The target is the bacterial small ribosomal subunit protein uS5.

Target sequence: MENSKRKFKKFKKSKREKPEFEQKLLDLARVTRVVKGGRRFSFRATMVIGDKKGRVGVGVGKGTDVSNAIGKAVNDAKKEMIDIEIKDGTIPYDVRIKRGSAKVMLKPAKKGRGIVAGGAVRAVVDLAGINDIVSKSLGTANKLNVARATVEALKEFRK

Starting binder sequence: DELSEEDRRIMREFMEMFMELARKNGGKATMKSFKKVMKAAEEEMGGNPQFMIELANMMFKLLDQ

This is the structural model for those sequences.
């Protein structure tokens, strides 16, 4: 009888149904190399990860197949994650950043405005858990550079 | 947009494969199944990065639930 109760403790440690971080593949590039014996492919993946509770990271990875590149990009993103304070679904004040050729401006927005942003900025702020924000992305259209500039801008709001 | 109607039909077939694998796994999508579907799609559509991006992100939505 007592041993049957110990089996019920096992159920309290049931599997998590939700991963720690949500993920988005922002960009994927294929590099073809001609080698002796044929063609070889290499893939470069750009990933955004976040918990929608203030934590967000951007990473890049290269691999022999797409899944390998994605995995490396996720591990890279985890190394430089930031944790920001979000107030009422938005940021507390305007921020501008220039990183290389990327120029990103982020502005707070009222509840209900939503995310007014291009693809790379949208991915970062969404996975960070920002619900209302307006942005402009000027200069380069390079998705990795814009994503990294967005993370840099959000560093102003780190906990 | 790089995806034709034929590409979108093929993408739906890979998504059905992913969902069937989840059904066989007690209704839960897994990274193991994600990798299997991505590998199969890469062999057929790996020359089309937009296809691979959209498929991956569709599957991530199920994994993130």
């Amino acid at each position: 009888m007592e041993n049957s109760k110990r089996k019920f403790k096992k159920f309290k440690k049931s599997k998590r149904e939700k991963p720690e971080f949500e993920q988005k593949l922002l960009d994927l590039a294929r590099v073809t190399r001609v080698v002796k014996g044929g063609r070889r492919f290499s893939f470069r993946a750009t990933m955004v990860i976040g918990d929608k509770k203030g934590r967000v990271g951007v990473g890049v990875g290269k691999g022999t197949d797409v899944s390998n590149a994605i995995g490396k990009a996720v591990n890279d993103a985890k190394k430089e994650m930031i944790d920001i304070e979000i107030k009422d679904g938005t940021i507390p004040y305007d921020v501008r950043i220039k990183r290389g050729s990327a120029k990103v401006m982020l502005k707070p927005a009222k509840k209900g405005r939503g995310i007014v942003a291009g693809g790379a900025v949208r991915a970062v702020v969404d996975l960070a858990g920002i619900n209302d924000i307006v942005s402009k992305s000027l200069g380069t259209a390079n998705k990795l550079n814009v994503a990294r500039a967005t993370v840099e801008a959000l560093k102003e709001f780190r906990k | 947009d790089e995806l034709s109607e034929e590409d979108r039909r093929i993408m739906r077939e890979f998504m059905e494969m992913f969902m069937e694998l989840a059904r066989k796994n007690g209704g839960k999508a897994t990274m193991k199944s994600f990798k299997k579907v991505m590998k199969a799609a890469e062999e057929e559509m790996g020359g089309n990065p937009q296809f691979m991006i959209e498929l991956a992100n569709m599957m991530f939505k199920l994994l993130d639930q």

All structures and outcomes described here were computationally predicted, not measured.

## Round 1: I10L+K35R

According to the structural model, I10L+K35R increased binding over the starting design and became the baseline. In binder helix 2, Lys35 had only grazed target Ser67, whereas Arg35 rested against it. Position 10, in helix 1, made no lasting target contact with either side chain. Arginine's longer reach may have helped, but the two mutations were not tested separately.

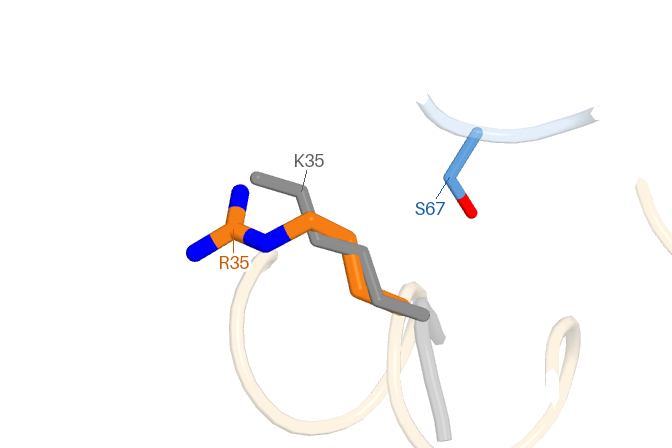
K35R beside target Ser67, with the old side chain gray, the new one orange and the target residue blue. Here and below, any dashes link polar atoms that lie close in one sampled model; the text goes by what most predictions agree on, which may be fewer bonds.

## Round 2: I53F+A56L

I53F+A56L made the modelled binder far less sticky than the baseline and was dropped. In helix 3, Ile53 had covered target Leu25, Asp27 and Leu28. Phe53 traded Leu28 for Leu26, while Leu56 pressed on target Leu25, which alanine had only brushed. The binder shifted, gaining contacts elsewhere but pulling its Phe34, Arg35 and Met38 off target Ile70, Ser67 and Val66, respectively. Extra bulk on helix 3 probably displaced helix 2.

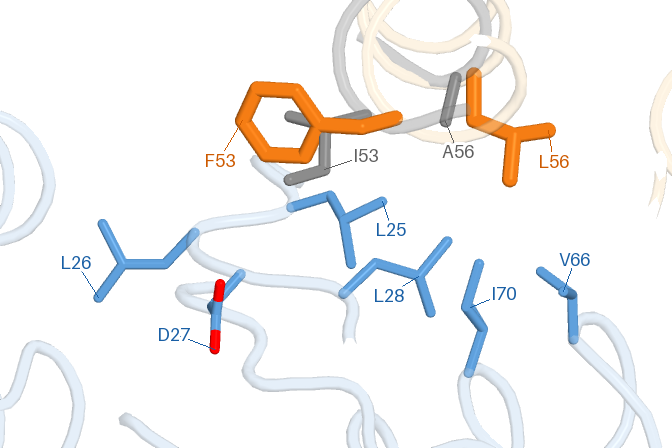
I53F+A56L with target Leu25 through Leu28, Val66 and Ile70.

## Round 3: K24E+E42V+D64S

The K24E+E42V+D64S variant was predicted to bind far worse, so the baseline stood. Binder Glu42 had lain against target Phe43, Asp65 and Val66, hydrogen-bonding to the Val66 backbone; the short, nonpolar valine scarcely reached this patch. Ser64 still met target Glu22 but lost Asp64's hydrogen bond to the target Gln23 backbone. Binder position 24 stayed off the interface. The lost bonds and packing may have outweighed any relief from removing two acids near acidic target residues.

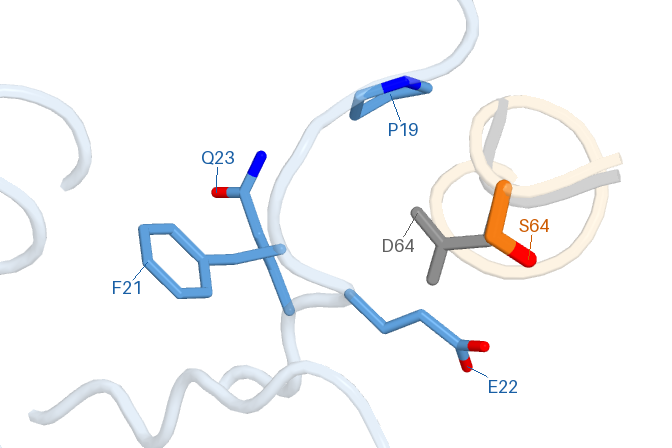
D64S with target Pro19, Phe21, Glu22 and Gln23.

## Round 4: P49S+F60L

P49S+F60L sharply reduced predicted affinity and was discarded. Binder Pro49 had sat on target Leu28, and Phe60 on target Gln23 and Met47. The variant docked differently, with Ser49 hydrogen-bonding to target Arg30 and touching Phe41, and Leu60 on target Leu25. Altering the packing at both ends of helix 3 may have unseated it.

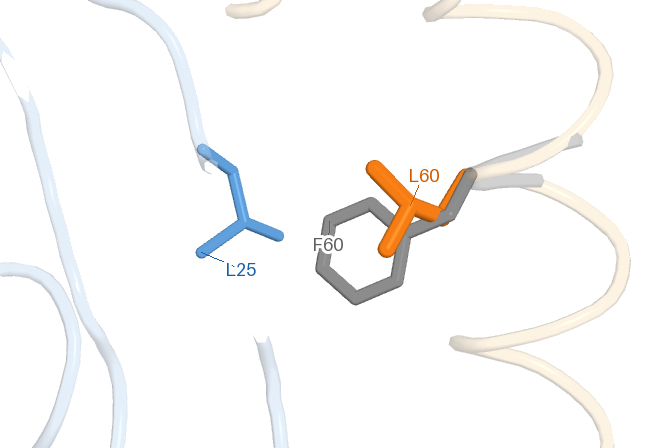
F60L near target Leu25, with the old binder superimposed on the new pose.

## Round 5: A29Y+M31Y

For A29Y+M31Y, computed binding was greatly weakened, and the baseline was retained. Binder Tyr31 hydrogen-bonded to target Gln23, which methionine had hardly reached, while loop position 29 remained away from the target. These contacts did not explain the loss.

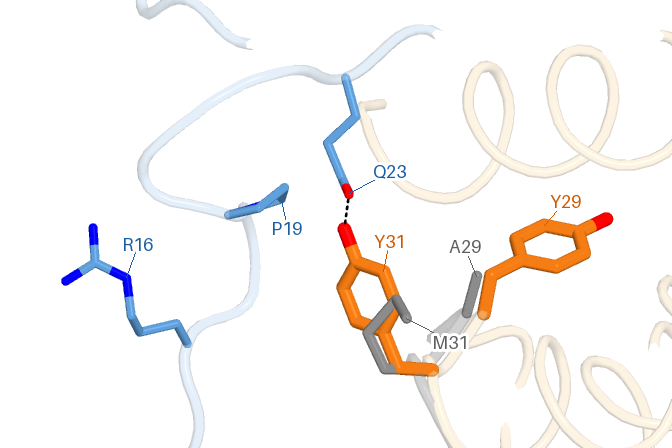
A29Y+M31Y with target Arg16, Pro19 and Gln23.

## Round 6: F60L+D64Y

With F60L+D64Y, the binder was predicted to hold the target more tightly, and both mutations entered the baseline. Asp64 had placed a negative charge beside target Glu22. Tyr64 gave up the hydrogen bond to the target Gln23 backbone but spread across target Lys18, Pro19, Phe21 and Glu22. A broad, neutral ring plausibly suited this largely loop surface while removing the repulsion. Leu60 kept target Gln23 but lost Met47, so tyrosine seemed the likelier contributor, although it was not tested alone.

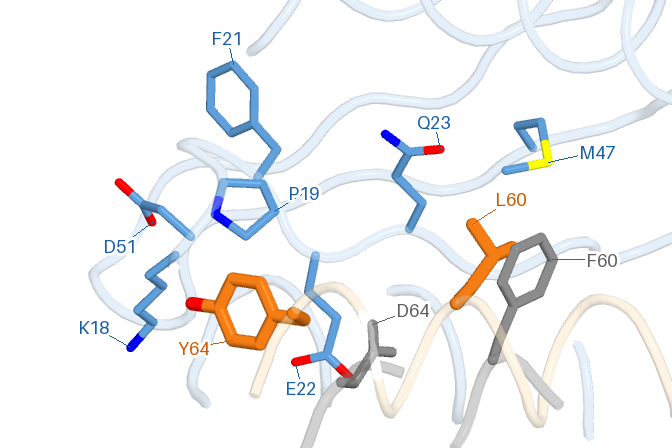
F60L+D64Y with target Lys18, Pro19, Phe21, Glu22, Gln23 and Met47.

## Round 7: K28Y+Y64E

In the model, K28Y+Y64E decreased binding severely and was rejected. The binder could no longer be placed reliably. Its Lys28 had only skimmed target Ser14, whereas Tyr64 had covered a whole patch. Losing that ring and restoring an acid near target Glu22 was the more plausible cause.

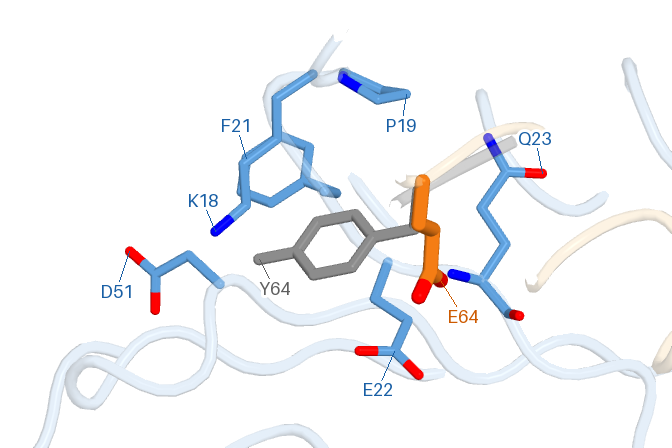
Y64E with target Lys18, Pro19, Phe21 and Glu22, the variant overlaid on the earlier pose.

## Round 8: D1P+D7E+G47Q

D1P+D7E+G47Q rendered the binder stickier in the prediction, and all three were carried forward. In the loop between helices 2 and 3, Gly47 had made little contact with target Arg30; glutamine supplied an uncharged polar side chain that lay against it. Binder positions 1 and 7 had no persistent target contacts before or after, though indirect contributions could not be excluded.

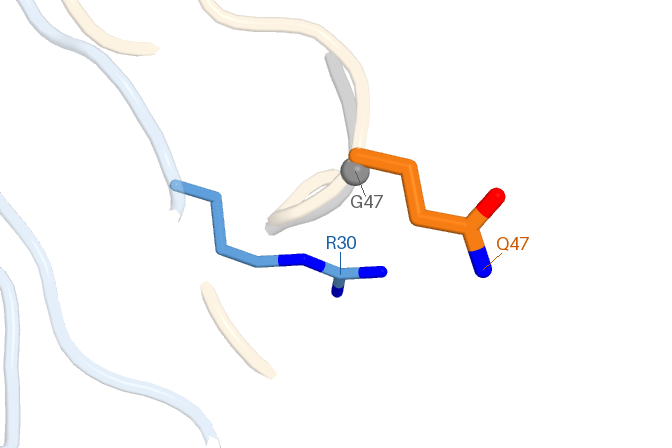
G47Q beside target Arg30.

## Round 9: E42D+N57Y+K61N

According to the prediction, E42D+N57Y+K61N bound far worse than the baseline and was set aside. The binder adopted another pose. Asp42, one methylene shorter than glutamate, stayed beside the like-charged target Asp65 but lost Phe43 and Val66. Asn57's hydrogen bond to the target Leu25 backbone gave way to Tyr57 bonds with target Asp27 and the Leu28 backbone. Asn61 lost lysine's salt bridge to target Glu22. The new bonds apparently could not compensate.

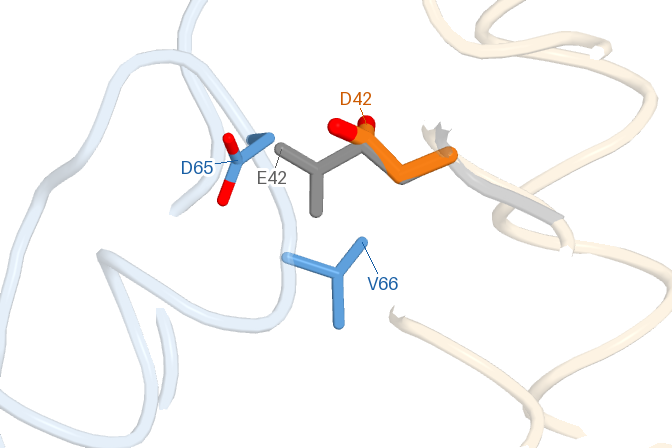
E42D with target Asp65 and Val66, the old binder superimposed on the new pose.

## Round 10: M52R+N57T+L63P

M52R+N57T+L63P greatly reduced computed affinity and was not kept. No dependable pose emerged, and each mutation was suspect. Arg52 put a charge where methionine had met the hydrophobic target Leu28 and Val66. Thr57 may have been too short to bond to the target Leu25 backbone. Binder Leu63 had only brushed target Pro19, but proline there could have distorted the end of helix 3.

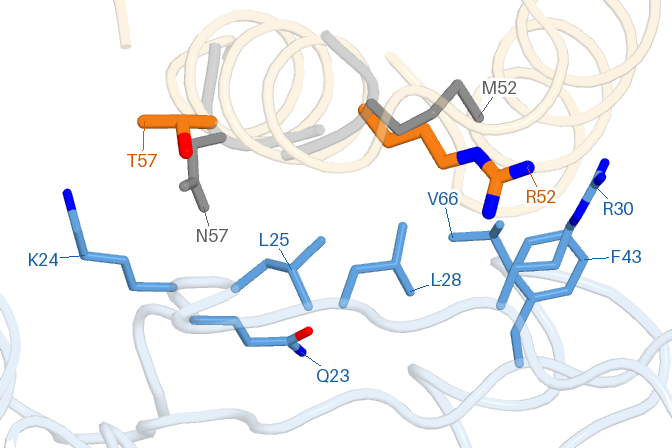
M52R+N57T with target Lys24, Leu25, Leu28 and Val66, the variant overlaid on the earlier pose.

## Round 11: R35K+E44L+M52F

For R35K+E44L+M52F, the prediction was much weaker binding, leaving the baseline unchanged. Binder Lys35 kept contact with target Ser67, and position 44 stayed off the interface. Met52 had bridged target Leu28 and Val66, but Phe52 reached only Leu28. A rigid ring perhaps fitted that gap less well than flexible methionine.

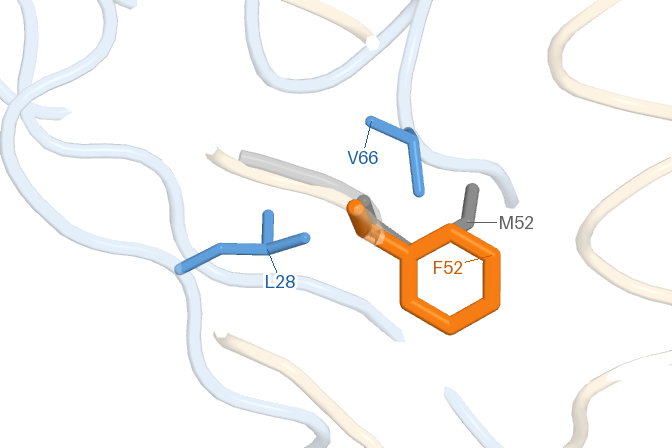
M52F with target Leu28 and Val66.

## Round 12: E42T+G46W+Q47W

With E42T+G46W+Q47W, the modelled binder held on more loosely, and the baseline stayed. Thr42 retained target Phe43 but lost Asp65 and Val66, including the backbone hydrogen bond. Trp46 took over contact with target Arg30, while Trp47 made no steady contact. Binder Lys39 also lost its salt bridge to target Asp65. Again, a shorter residue at position 42 seemed unable to replace glutamate.

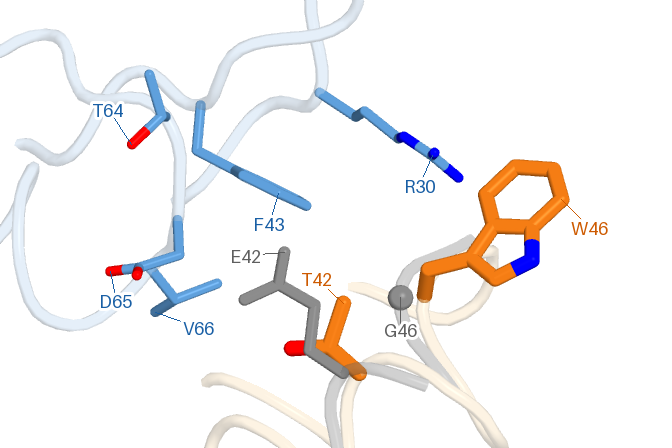
E42T+G46W with target Arg30, Phe43, Asp65 and Val66.

## Round 13: I53S+N57H+L63A

The model indicated that I53S+N57H+L63A decreased binding steeply, and it was dropped. The pose was too uncertain to assign new contacts. Small, polar Ser53 probably could not reproduce isoleucine's packing on target Leu25 and Leu28, and His57 may have missed asparagine's backbone bond. Ala63 trimmed a side chain with little target contact.

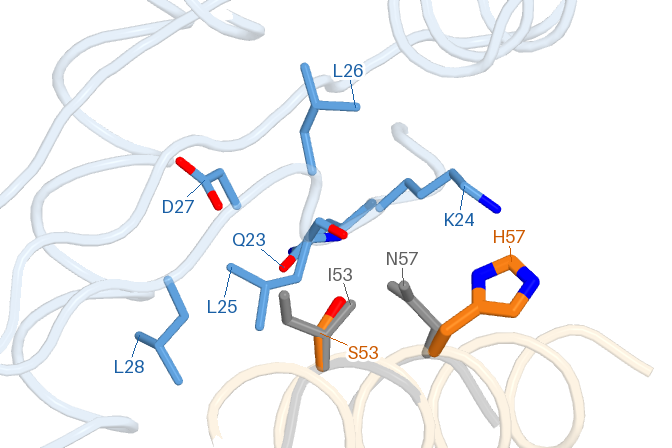
I53S+N57H with target Gln23 through Leu28, the variant overlaid on the earlier pose.

## Round 14: K39N+A56F

K39N+A56F left the binder far less sticky in the calculation and was discarded. Its placement was again unreliable. Asn39 removed the charge that had paired with target Asp65, and Phe56 put a large ring where alanine had just reached target Leu25. Crowding at position 56 would also fit round 2, though neither round isolated it.

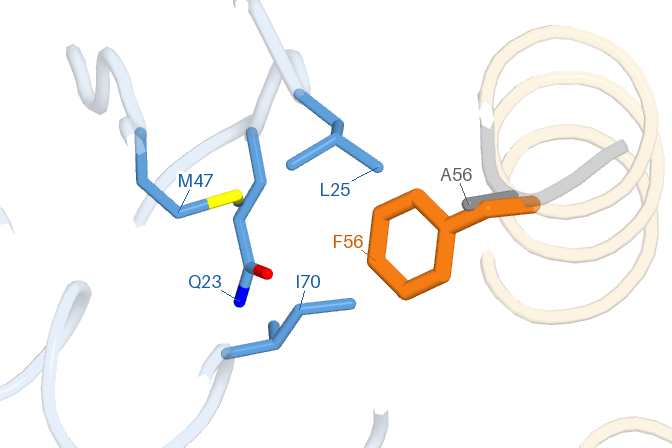
A56F with target Gln23, Leu25, Met47 and Ile70.

## Round 15: N57F+L60Q

The N57F+L60Q variant was predicted to bind far worse than the baseline and was rejected. The binder settled into a different pose. Phe57, unable to make asparagine's side-chain hydrogen bond, lay on target Leu25, Asp27 and Leu28. Gln60 left leucine's partner, target Gln23, and bonded to the Leu25 backbone instead. Making that bond from one helical turn away apparently did not substitute for the original geometry.

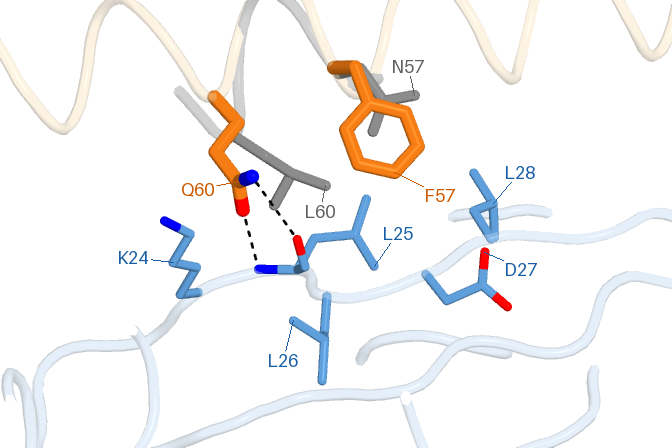
N57F+L60Q with target Lys24 through Leu28, the old binder superimposed on the new pose.

## Round 16: R35K+Y64N

R35K+Y64N strongly reduced expected affinity and was not adopted. Lys35 still met target Ser67, but Asn64 kept only target Glu22, losing Lys18, Pro19 and Phe21. Binder Gln47 also came off target Arg30. Since asparagine is neutral, this suggested that tyrosine had offered useful surface beyond simply removing a charge.

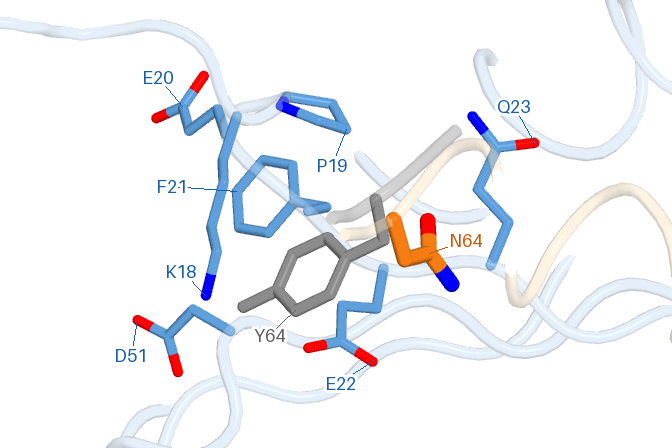
Y64N with target Lys18, Pro19, Phe21 and Glu22.

## The best design and what the predictions favor

The best design came from round 8. It carried D1P+D7E+I10L+K35R+G47Q+F60L+D64Y and was predicted to bind far better than the start.

Final binder sequence: PELSEEERRLMREFMEMFMELARKNGGKATMKSFRKVMKAAEEEMGQNPQFMIELANMMLKLLYQ

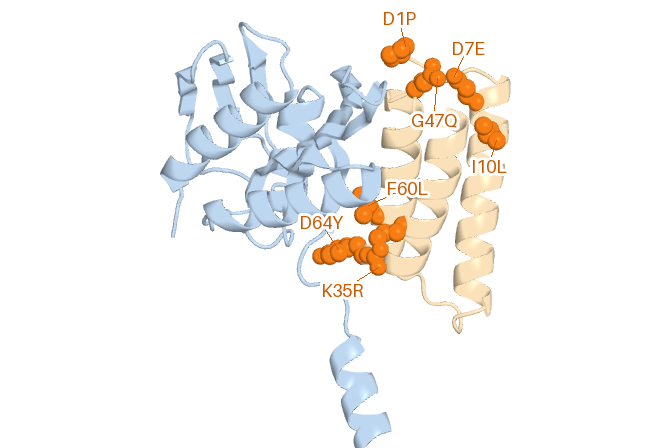
The final complex, with the target pale blue, the binder pale orange and side chains that differ from the start as orange spheres.

Because mutations always came in groups, the preferences at single positions are inferences. On binder helix 3, the predictions favor flexible, hydrophobic Met52 between target Leu28 and Val66, aliphatic Ile53 on the target strand, a small residue at 56, and Asn57 bonding to the target Leu25 backbone. Further along, they accept Leu60 and favor positive Lys61 near target Glu22 and aromatic Tyr64 over the adjoining target loop.

On helix 2, they favor hydrophobic Phe34 and Met38 against target Ile70 and Val66, long Arg35 on target Ser67, and positive Lys39 opposite target Asp65. Glu42 appears worth its awkward charge because it reaches the target Val66 backbone, and polar Gln47 in the following loop suits target Arg30.

They disfavor added bulk at binder positions 53 and 56, a small polar residue at 53, a charge or ring at 52, shortening Glu42, replacing Asn57, and a small or acidic residue at 64.